The surface this binder covers is a mostly helical patch near the start of the target's chain, where a phenylalanine, an isoleucine and a tyrosine lie among polar and charged side chains. The target is an RpiR family transcriptional regulator from Dielma fastidiosa, and the binder is a helical miniprotein of 74 residues. Every structure and binding outcome here comes from computation, with nothing measured in a lab.

Target sequence: MNPLELIQHNFDSFTKTEEIIAAYVLNDPKDFARAPIETTVEACGTSKAAMIRFAKKLGYNGYAELKYELSRFLIRSSYTNPEDKTEPDQTIQSITNYYCQAIHQINETVTIEQVRTMAKQICHARRVKILAINRTSLAAQQLQMRMLKIGIDSDSINDTVMMNDAINMMNEKDYCLIFTIKDNGKHYQERIANLNDNGCPIGLVTMAALPFASQCRDVINLPPVSKGYAKFIDEQAIYFVFVEILLSELAKIAELDQMALKNS

Starting binder: SAFEREAESKFKSFAILLRALQREKEVNNMKYLLGVLMNIYFELYVMVPDRPELAELKRQVDESAAEVEAAAAQ

Here is the predicted structure of the unmutated complex.
Amino acid sequence: MNPLELIQHNFDSFTKTEEIIAAYVLNDPKDFARAPIETTVEACGTSKAAMIRFAKKLGYNGYAELKYELSRFLIRSSYTNPEDKTEPDQTIQSITNYYCQAIHQINETVTIEQVRTMAKQICHARRVKILAINRTSLAAQQLQMRMLKIGIDSDSINDTVMMNDAINMMNEKDYCLIFTIKDNGKHYQERIANLNDNGCPIGLVTMAALPFASQCRDVINLPPVSKGYAKFIDEQAIYFVFVEILLSELAKIAELDQMALKNS
Amino acid sequence: SAFEREAESKFKSFAILLRALQREKEVNNMKYLLGVLMNIYFELYVMVPDRPELAELKRQVDESAAEVEAAAAQ
């Protein structure tokens, strides 16, 4: 039996702690196989000793053997799917379902208060610069164009030299919005430090735990697309959905500001 | 096929974990198990969208979510 079948077969004999560990493994076997034991221990509210006993209850010599056998099983499962030429991650319905799942998860990772706070910064800023590199720049450009239609001026910047020039001009009256999934190119840590030296408030919209996020005034975490077998699905569509969410709040604030001017 | 066997394994895991949720009394564990059931349902929906079992799984997730919410309100 593979490790998942062993967990399922023995489930009725598990203690409450073992049920939580089993649920963690069954939830995302690939993540469990790759994660260090400390991550699993923390997530399950348990101990390394309990993880080792769990593995032994399944008939393994310990935690390391459980992870090795699970990793080996998952690799073989990937190799035995070449017969399905259209793969679920390549079909229309599979791709649309992955995006639907991620869009729904926005409700779990983003609060309306976070969006409103960011929208207020944008509406009340003297200048708004939207920094984004590569394909993320497409959603930044969309936001810039849509903001113009509701009377908010901004610049999207996708060139790293131009980013440095723009940053040098920004101060506490301005707002800098950054779109980056993971910052694989290491573009933003130094730039964020420079913006903070100038007193410019920073909004960050990201799909990863970034060490410099704590240096940003506003942080919004978007869910990545769950890829399962869909190795090549792009996350950029989720940024376009976020742009619509942000624009909804921007338009409300812009309308209220116009009403306040009329009454003054 | 390996793909169909993986889907069957996920259906089995859902059934097992649903029973675990139904007998769970600790609210934080109930919330965690609900999250796992939701994730397994979404994965099955992506993998095998035409399977007739999915309608019942969604109903069970929605019913479980209401029960966990009621328990958390205590």
């Amino acid at each position: 039996m593979n490790p998942l079948e062993l967990i399922q077969h023995n489930f009725d004999s598990f203690t409450k702690t073992e049920e939580i560990i089993a649920a963690y493994v069954l939830n995302d076997p690939k993540d469990f196989a790759r994660a260090p034991i400390e991550t699993t221990v923390e997530a399950c509210g348990t101990s390394k000793a309990a993880m080792i006993r769990f593995a032994k209850k399944l008939g393994y010599n310990g935690y390391a053997e459980l992870k090795y056998e699970l990793s080996r099983f998952l690799i073989r499962s990937s190799y035995t799917n070449p017969e399905d030429k259209t793969e679920p991650d390549q079909t229309i319905q599979s791709i649309t379902n992955y995006y639907c799942q991620a869009i729904h998860q926005i409700n779990e990772t983003v609060t309306i208060e976070q969006v409103r706070t960011m929208a207020k910064q944008i509406c009340h800023a003297r200048r708004v610069k939207i920094l984004a590199i590569n394909r993320t720049s497409l959603a930044a450009q969309q936001l810039q164009m849509r903001m113009l239609k509701i009377g908010i001026d901004s610049d999207s910047i996708n060139d790293t030299v131009m980013m440095n020039d723009a940053i040098n001009m920004m101060n506490e009256k301005d707002y800098c919005l950054i779109f980056t999934i993971k910052d694989n190119g290491k573009h933003y840590q130094e730039r964020i430090a420079n913006l903070n030296d100038n007193g410019c408030p920073i909004g960050l919209v990201t799909m990863a735990a970034l060490p410099f996020a704590s240096q940003c005034r506003d942080v919004i975490n978007l869910p990545p697309v769950s890829k399962g077998y869909a190795k090549f699905i792009d996350e950029q569509a989720i940024y376009f959905v976020f742009v619509e969410i942000l624009l909804s709040e921007l338009a409300k604030i812009a309308e209220l500001d116009q009403m306040a001017l009329k009454n003054s | 096929s390996a793909f169909e066997r993986e889907a069957e394994s996920k259906f089995k895991s859902f059934a097992i974990l649903l029973r675990a949720l139904q007998r769970e009394k600790e609210v934080n564990n109930m919330k965690y198990l609900l999250g796992v059931l939701m994730n397994i349902y979404f994965e099955l929906y992506v993998m095998v969208p035409d399977r007739p079992e999915l309608a019942e799984l969604k109903r069970q997730v929605d019913e479980s979510a209401a029960e966990v919410e009621a328990a958390a309100a205590q």

At the outset, the binder's first helix lays I16, L17 and A20 against target F11, while its second puts N29, Y32 and L33 against target I20. All changes are made to the binder, and each mutant is built from, and compared with, the best design so far.

Is L17F+F42I predicted to improve on the starting design? L17 rests against target F11 and A23, while F42, in the second helix, has no lasting contact.

Prediction: No, a big step backward. The mutant cannot be placed reliably on the target. A ring may be too bulky at 17, though either change could be responsible.

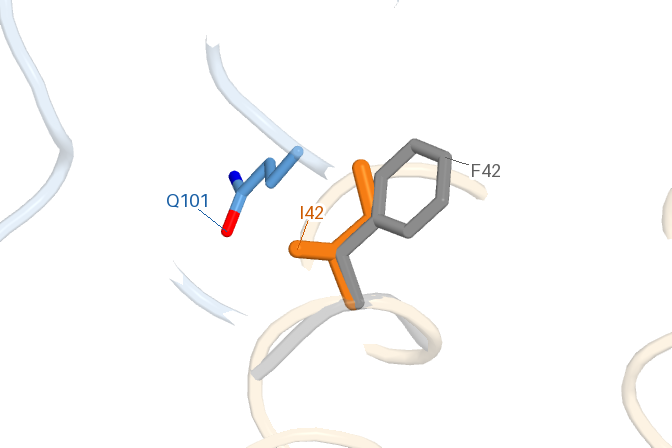
F42I near target Q101, with the old side chain in gray, the new one in orange and the target in blue. Dashes in these pictures mark polar contacts in a single prediction; some don't hold up in repeat predictions, and the text doesn't count them.

Would V46N, at a second-helix position with no firm hold on the target, make binding worse or better?

Prediction: Neither. The binder shifts and N46 meets target S226, but S13 leaves target L26 and E24 loses its salt bridge to target K16. Gain and losses may cancel, and V46 stays.

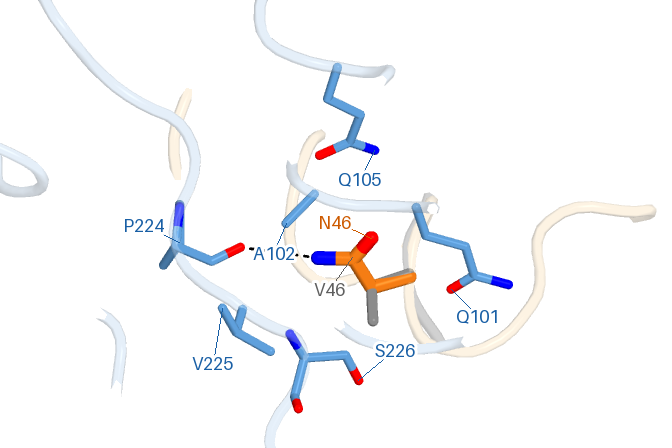
V46N among target Q101, Q105, P224 and S226.

Where does L17W+N39T belong: stronger binder, weaker binder or no change? L17 touches target F11 and A23, and N39, in the second helix, hydrogen-bonds to target N27.

Prediction: Much weaker, with no convincing bound arrangement. Tryptophan may crowd the interface, and threonine may fall short of target N27, but the two effects cannot be separated.

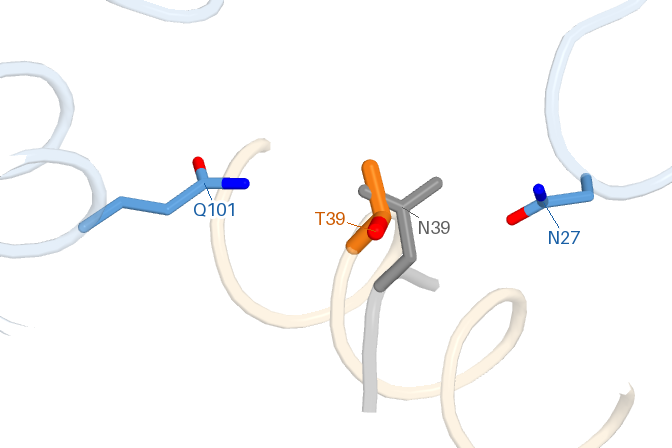
N39T beside target N27 and Q101.

Should we expect I16L+G35L to beat the starting design? I16 lies against target Q8 and F11, while G35, in the second helix, makes no consistent contact.

Prediction: Yes, an improvement, and both changes are kept. L16 has the same partners, and L35 reaches target A209, L210 and P211. Binder R19 also gains a salt bridge to target D12, and N39 a hydrogen bond to the backbone of target A209. Replacing glycine with leucine plausibly adds buried surface and steadies the helix, although neither change is tested alone.

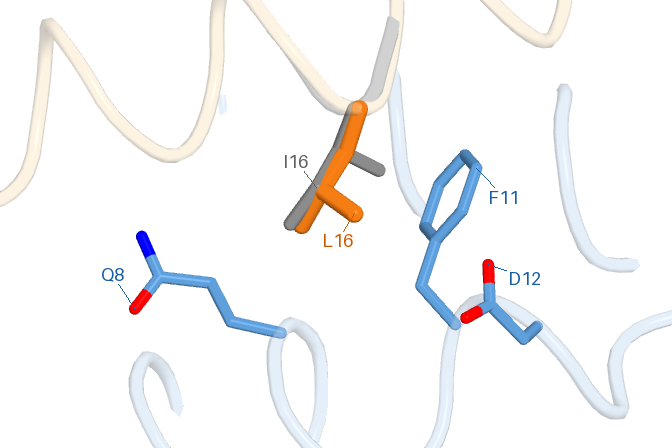
I16L beside target Q8, F11 and D12.

Would L17E, replacing the leucine that sits on target F11 and A23, hurt binding or help it?

Prediction: It hurts badly, leaving no dependable pose. The likely cause is the cost of burying a charge against nonpolar side chains. All three replacements tried here are consistent with a site that suits a medium-sized hydrophobic residue.

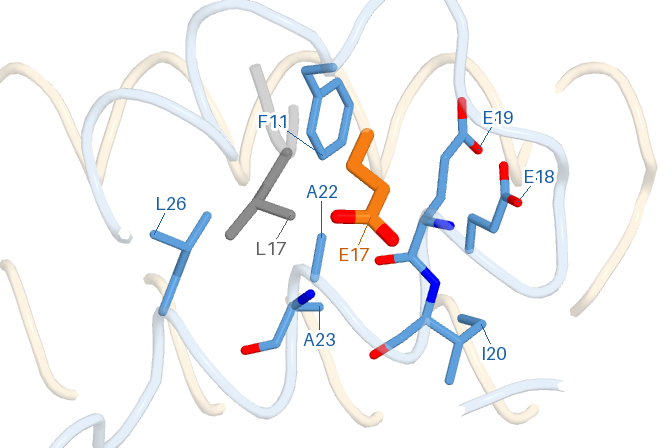
L17E with target F11, E19, A23 and L26.

Stronger, weaker or unchanged: which describes S9D+E43K? S9, in the first helix, makes hydrogen bonds with target Q8, including through backbone, and E43, in the second, leans on target P224.

Prediction: Far weaker. No trustworthy complex emerges. Aspartate might disturb the bonding to target Q8, or the charge reversal at 43 might be unwelcome.

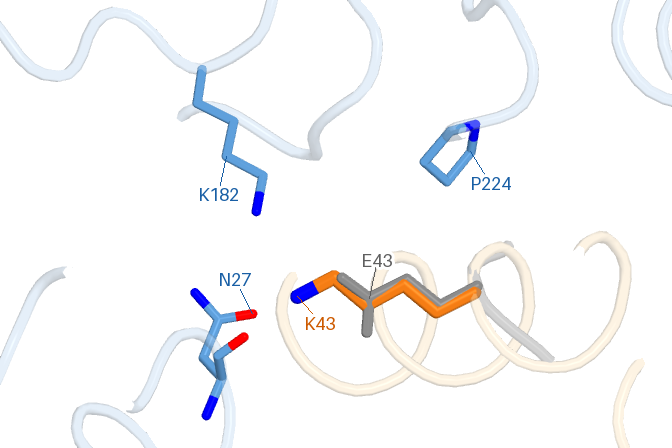
E43K near target N27, K182 and P224.

Is R23M an advance on the best design so far? R23, in the first helix, forms a salt bridge with target E19.

Prediction: No, a large step back, and the binder's placement becomes uncertain. Methionine is long but uncharged, which suggests that the charge pairing matters.

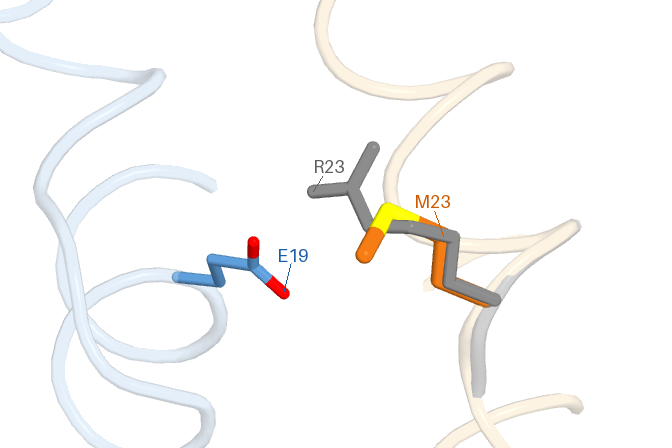
R23M opposite target E19.

Suppose the second helix carries M38K+F42S: is binding worse or better? At this stage M38 touches target A209, and F42 touches target P224.

Prediction: Better, and the pair carries forward. S42 hydrogen-bonds to target Q105, and binder K58 pairs with target E108. K38 has no stable partner, L35 lets go of target L210 and P211, and N39 loses its bond to target A209. The new polar contacts may outweigh these losses, but the credit belongs to the changes jointly.

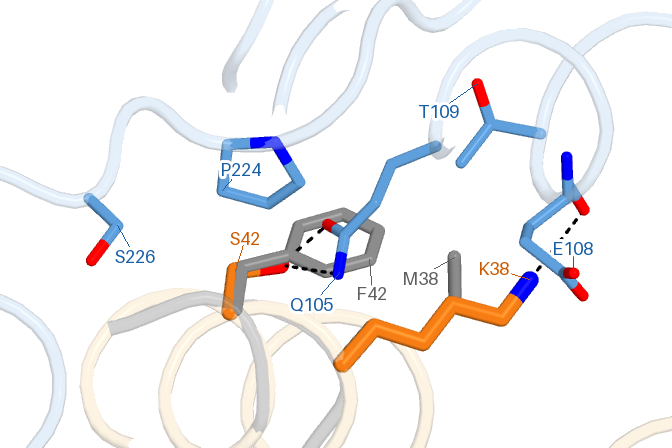
M38K+F42S with target Q105, E108 and P224.

Does S9T count as stronger, weaker or no change? It replaces the serine that hydrogen-bonds to target Q8.

Prediction: No real change, so serine stays. T9 retains only the backbone hydrogen bond, which hints that the other bond contributes little.

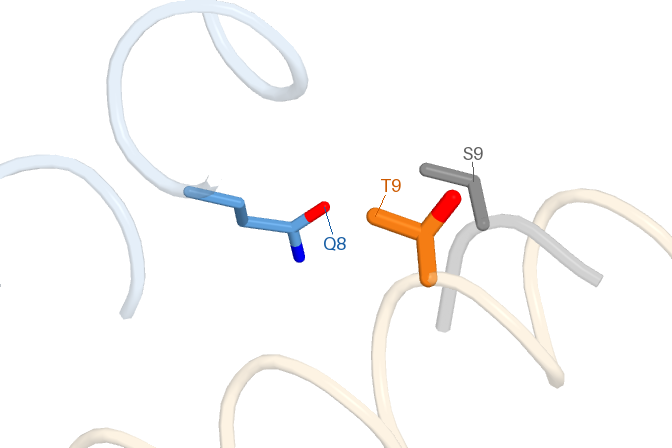
S9T next to target Q8.

Does L16P improve on the best design so far? L16 sits within the first helix, against target Q8 and F11.

Prediction: No, a major setback. P16 still touches target F11, but both it and K12 lose target Q8. Y32 parts from target A23, and S42 from target Q105. New contacts, including L17 with target L26, do not compensate. Proline lacks the amide hydrogen that a helix relies on, so it probably distorts this one.

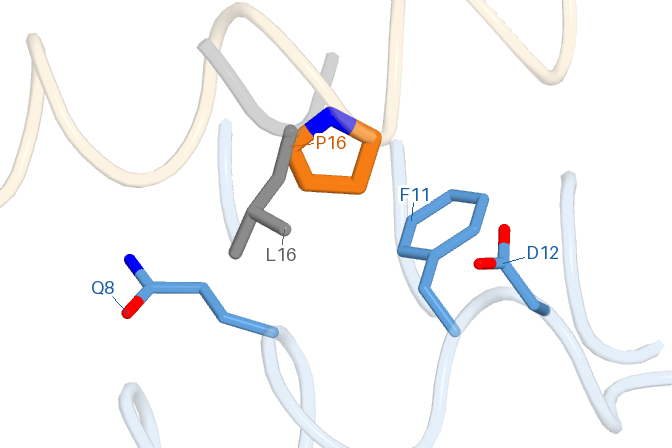
L16P with target Q8, F11 and D12.

Would the binder fare worse or better with K12N, given that this first-helix lysine lies along target Q8?

Prediction: Neither, and lysine is retained. The shorter N12 only grazes target Q8, so close contact here seems dispensable.

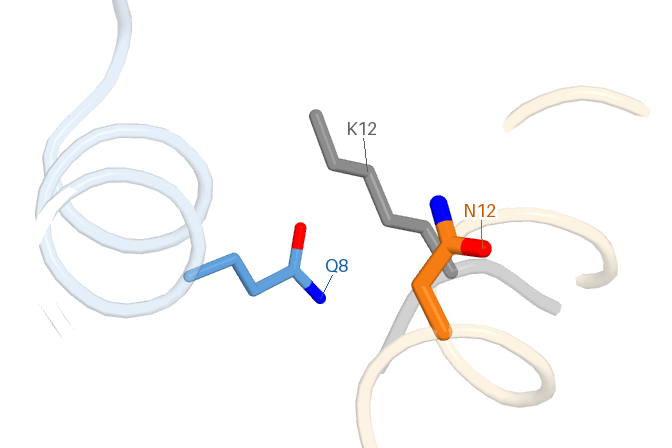
K12N beside target Q8.

How would you class L16W, which swaps the leucine on target Q8 and F11 for tryptophan: stronger, weaker or the same?

Prediction: Much weaker, with no reliable binding pose. The double ring is probably too large for a space that accepts leucine or isoleucine.

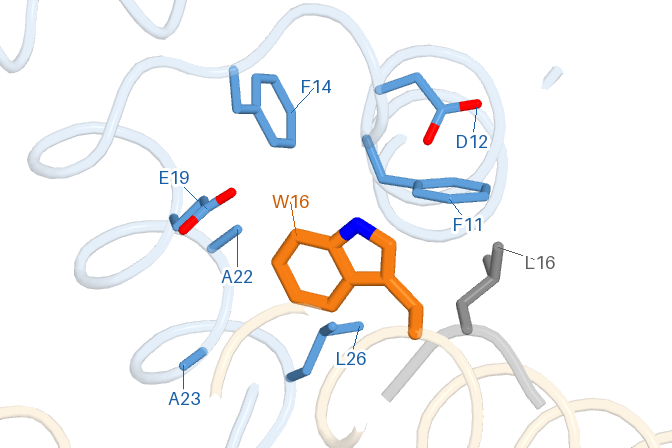
L16W among target F11, F14, E19, A23 and L26.

Is E6D expected to be an improvement? E6, early in the first helix, has no regular partner on the target.

Prediction: Yes, and it is kept. The binder repositions, with D6 against target G228 and V36 against target A23. The links from L35, S42 and K58 to target A209, Q105 and E108, respectively, disappear. This trade does not clearly explain the gain.

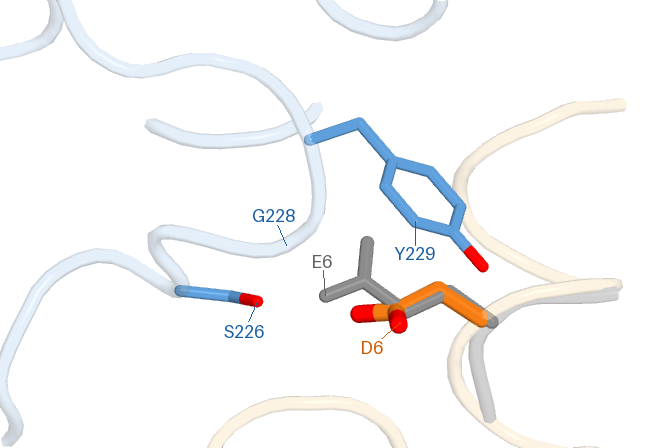
E6D near target S226, G228 and Y229.

Would S13N worsen binding or improve it? S13, in the first helix, hydrogen-bonds to target Q8.

Prediction: Neither, so S13 remains. Asparagine preserves the bond and also touches target L26, suggesting that either small polar residue can do the job.

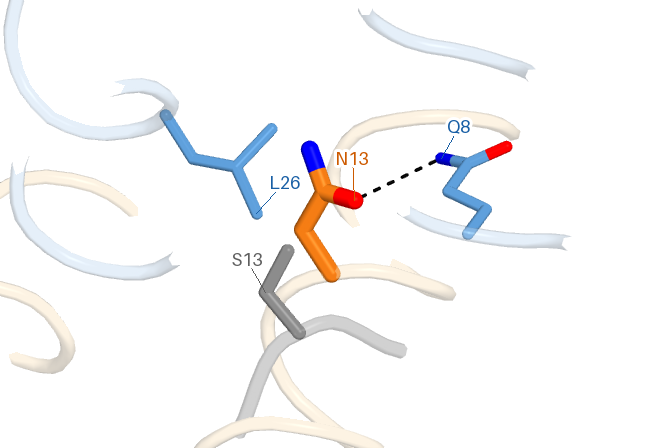
S13N with target Q8 and L26.

Which bin fits L16F+E43T: stronger, weaker or no change? L16 contacts target Q8 and F11, while E43 now just brushes target N27.

Prediction: Far weaker. F16 keeps both partners and T43 holds none, but the binder shifts, separating K12 from target Q8 and breaking a backbone hydrogen bond between R23 and target K16. Crowding at 16 would agree with the tryptophan result, though E43T may contribute.

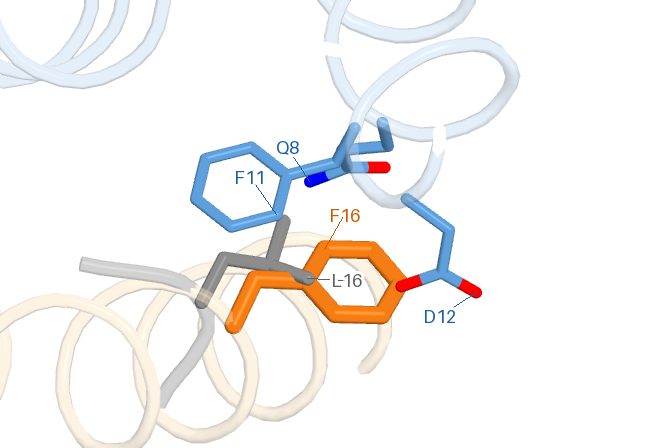
L16F beside target Q8, F11 and D12.

Does E24Q+N29R outdo the best design so far? E24, in the loop between the first two helices, only skims target K16, and N29 rests on target I20.

Prediction: Yes, an improvement, and both changes are adopted. Q24 lightly touches target K16 and I20. R29 keeps target I20 and also lies against target T17, hydrogen-bonding to it, while R23 loses its backbone bond to target K16. Arginine's longer reach is a plausible reason, but its effect is not isolated.

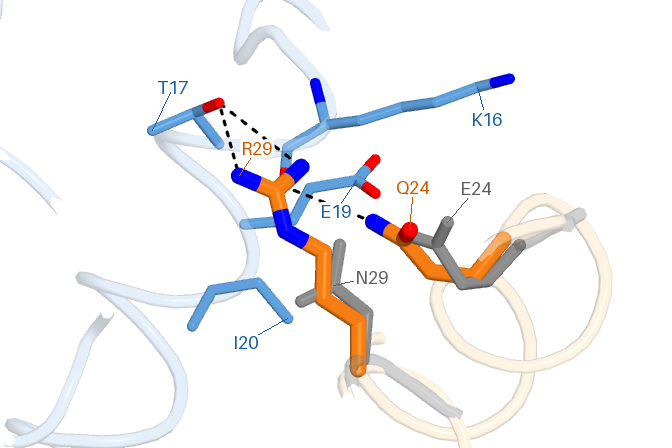
E24Q+N29R with target K16, T17, E19 and I20.

That mutant is the best design overall. It carries E6D+I16L+E24Q+N29R+G35L+M38K+F42S and is predicted to bind far better than the start, through a confidently modelled interface.

Final binder: SAFERDAESKFKSFALLLRALQRQKEVNRMKYLLLVLKNIYSELYVMVPDRPELAELKRQVDESAAEVEAAAAQ

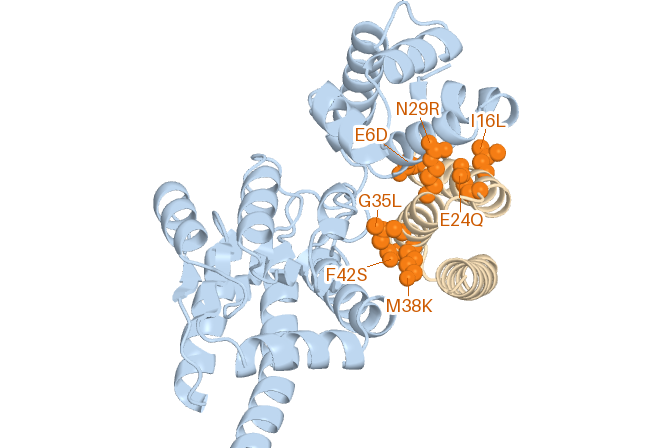
The final complex, with the target in pale blue, the binder in pale orange and side chains that differ from the start as orange spheres.

What does this target want from a binder? The predictions favor medium-sized aliphatic side chains at 16 and 17 against target F11, with Y32 and L33 covering target I20. Polar partners surround this core: R19 and R23 pair with target D12 and E19, small polar residues at 9 and 13 bond to target Q8, R29 reaches target T17, and N39 meets target N27. In the final model, L35, Y45 and V46 extend the interface to target A209, Q101 and Y98, respectively.

The predictions also favor aspartate at 6 and, as pairs, L16 with L35, K38 with S42, and Q24 with R29. They tolerate modest polar swaps at 9, 12 and 13. They argue against proline or tryptophan at 16, a negative charge at 17 and removing the positive charge at 23. Phenylalanine at 16 and aromatic rings at 17 also look risky, though that evidence comes only from combined changes.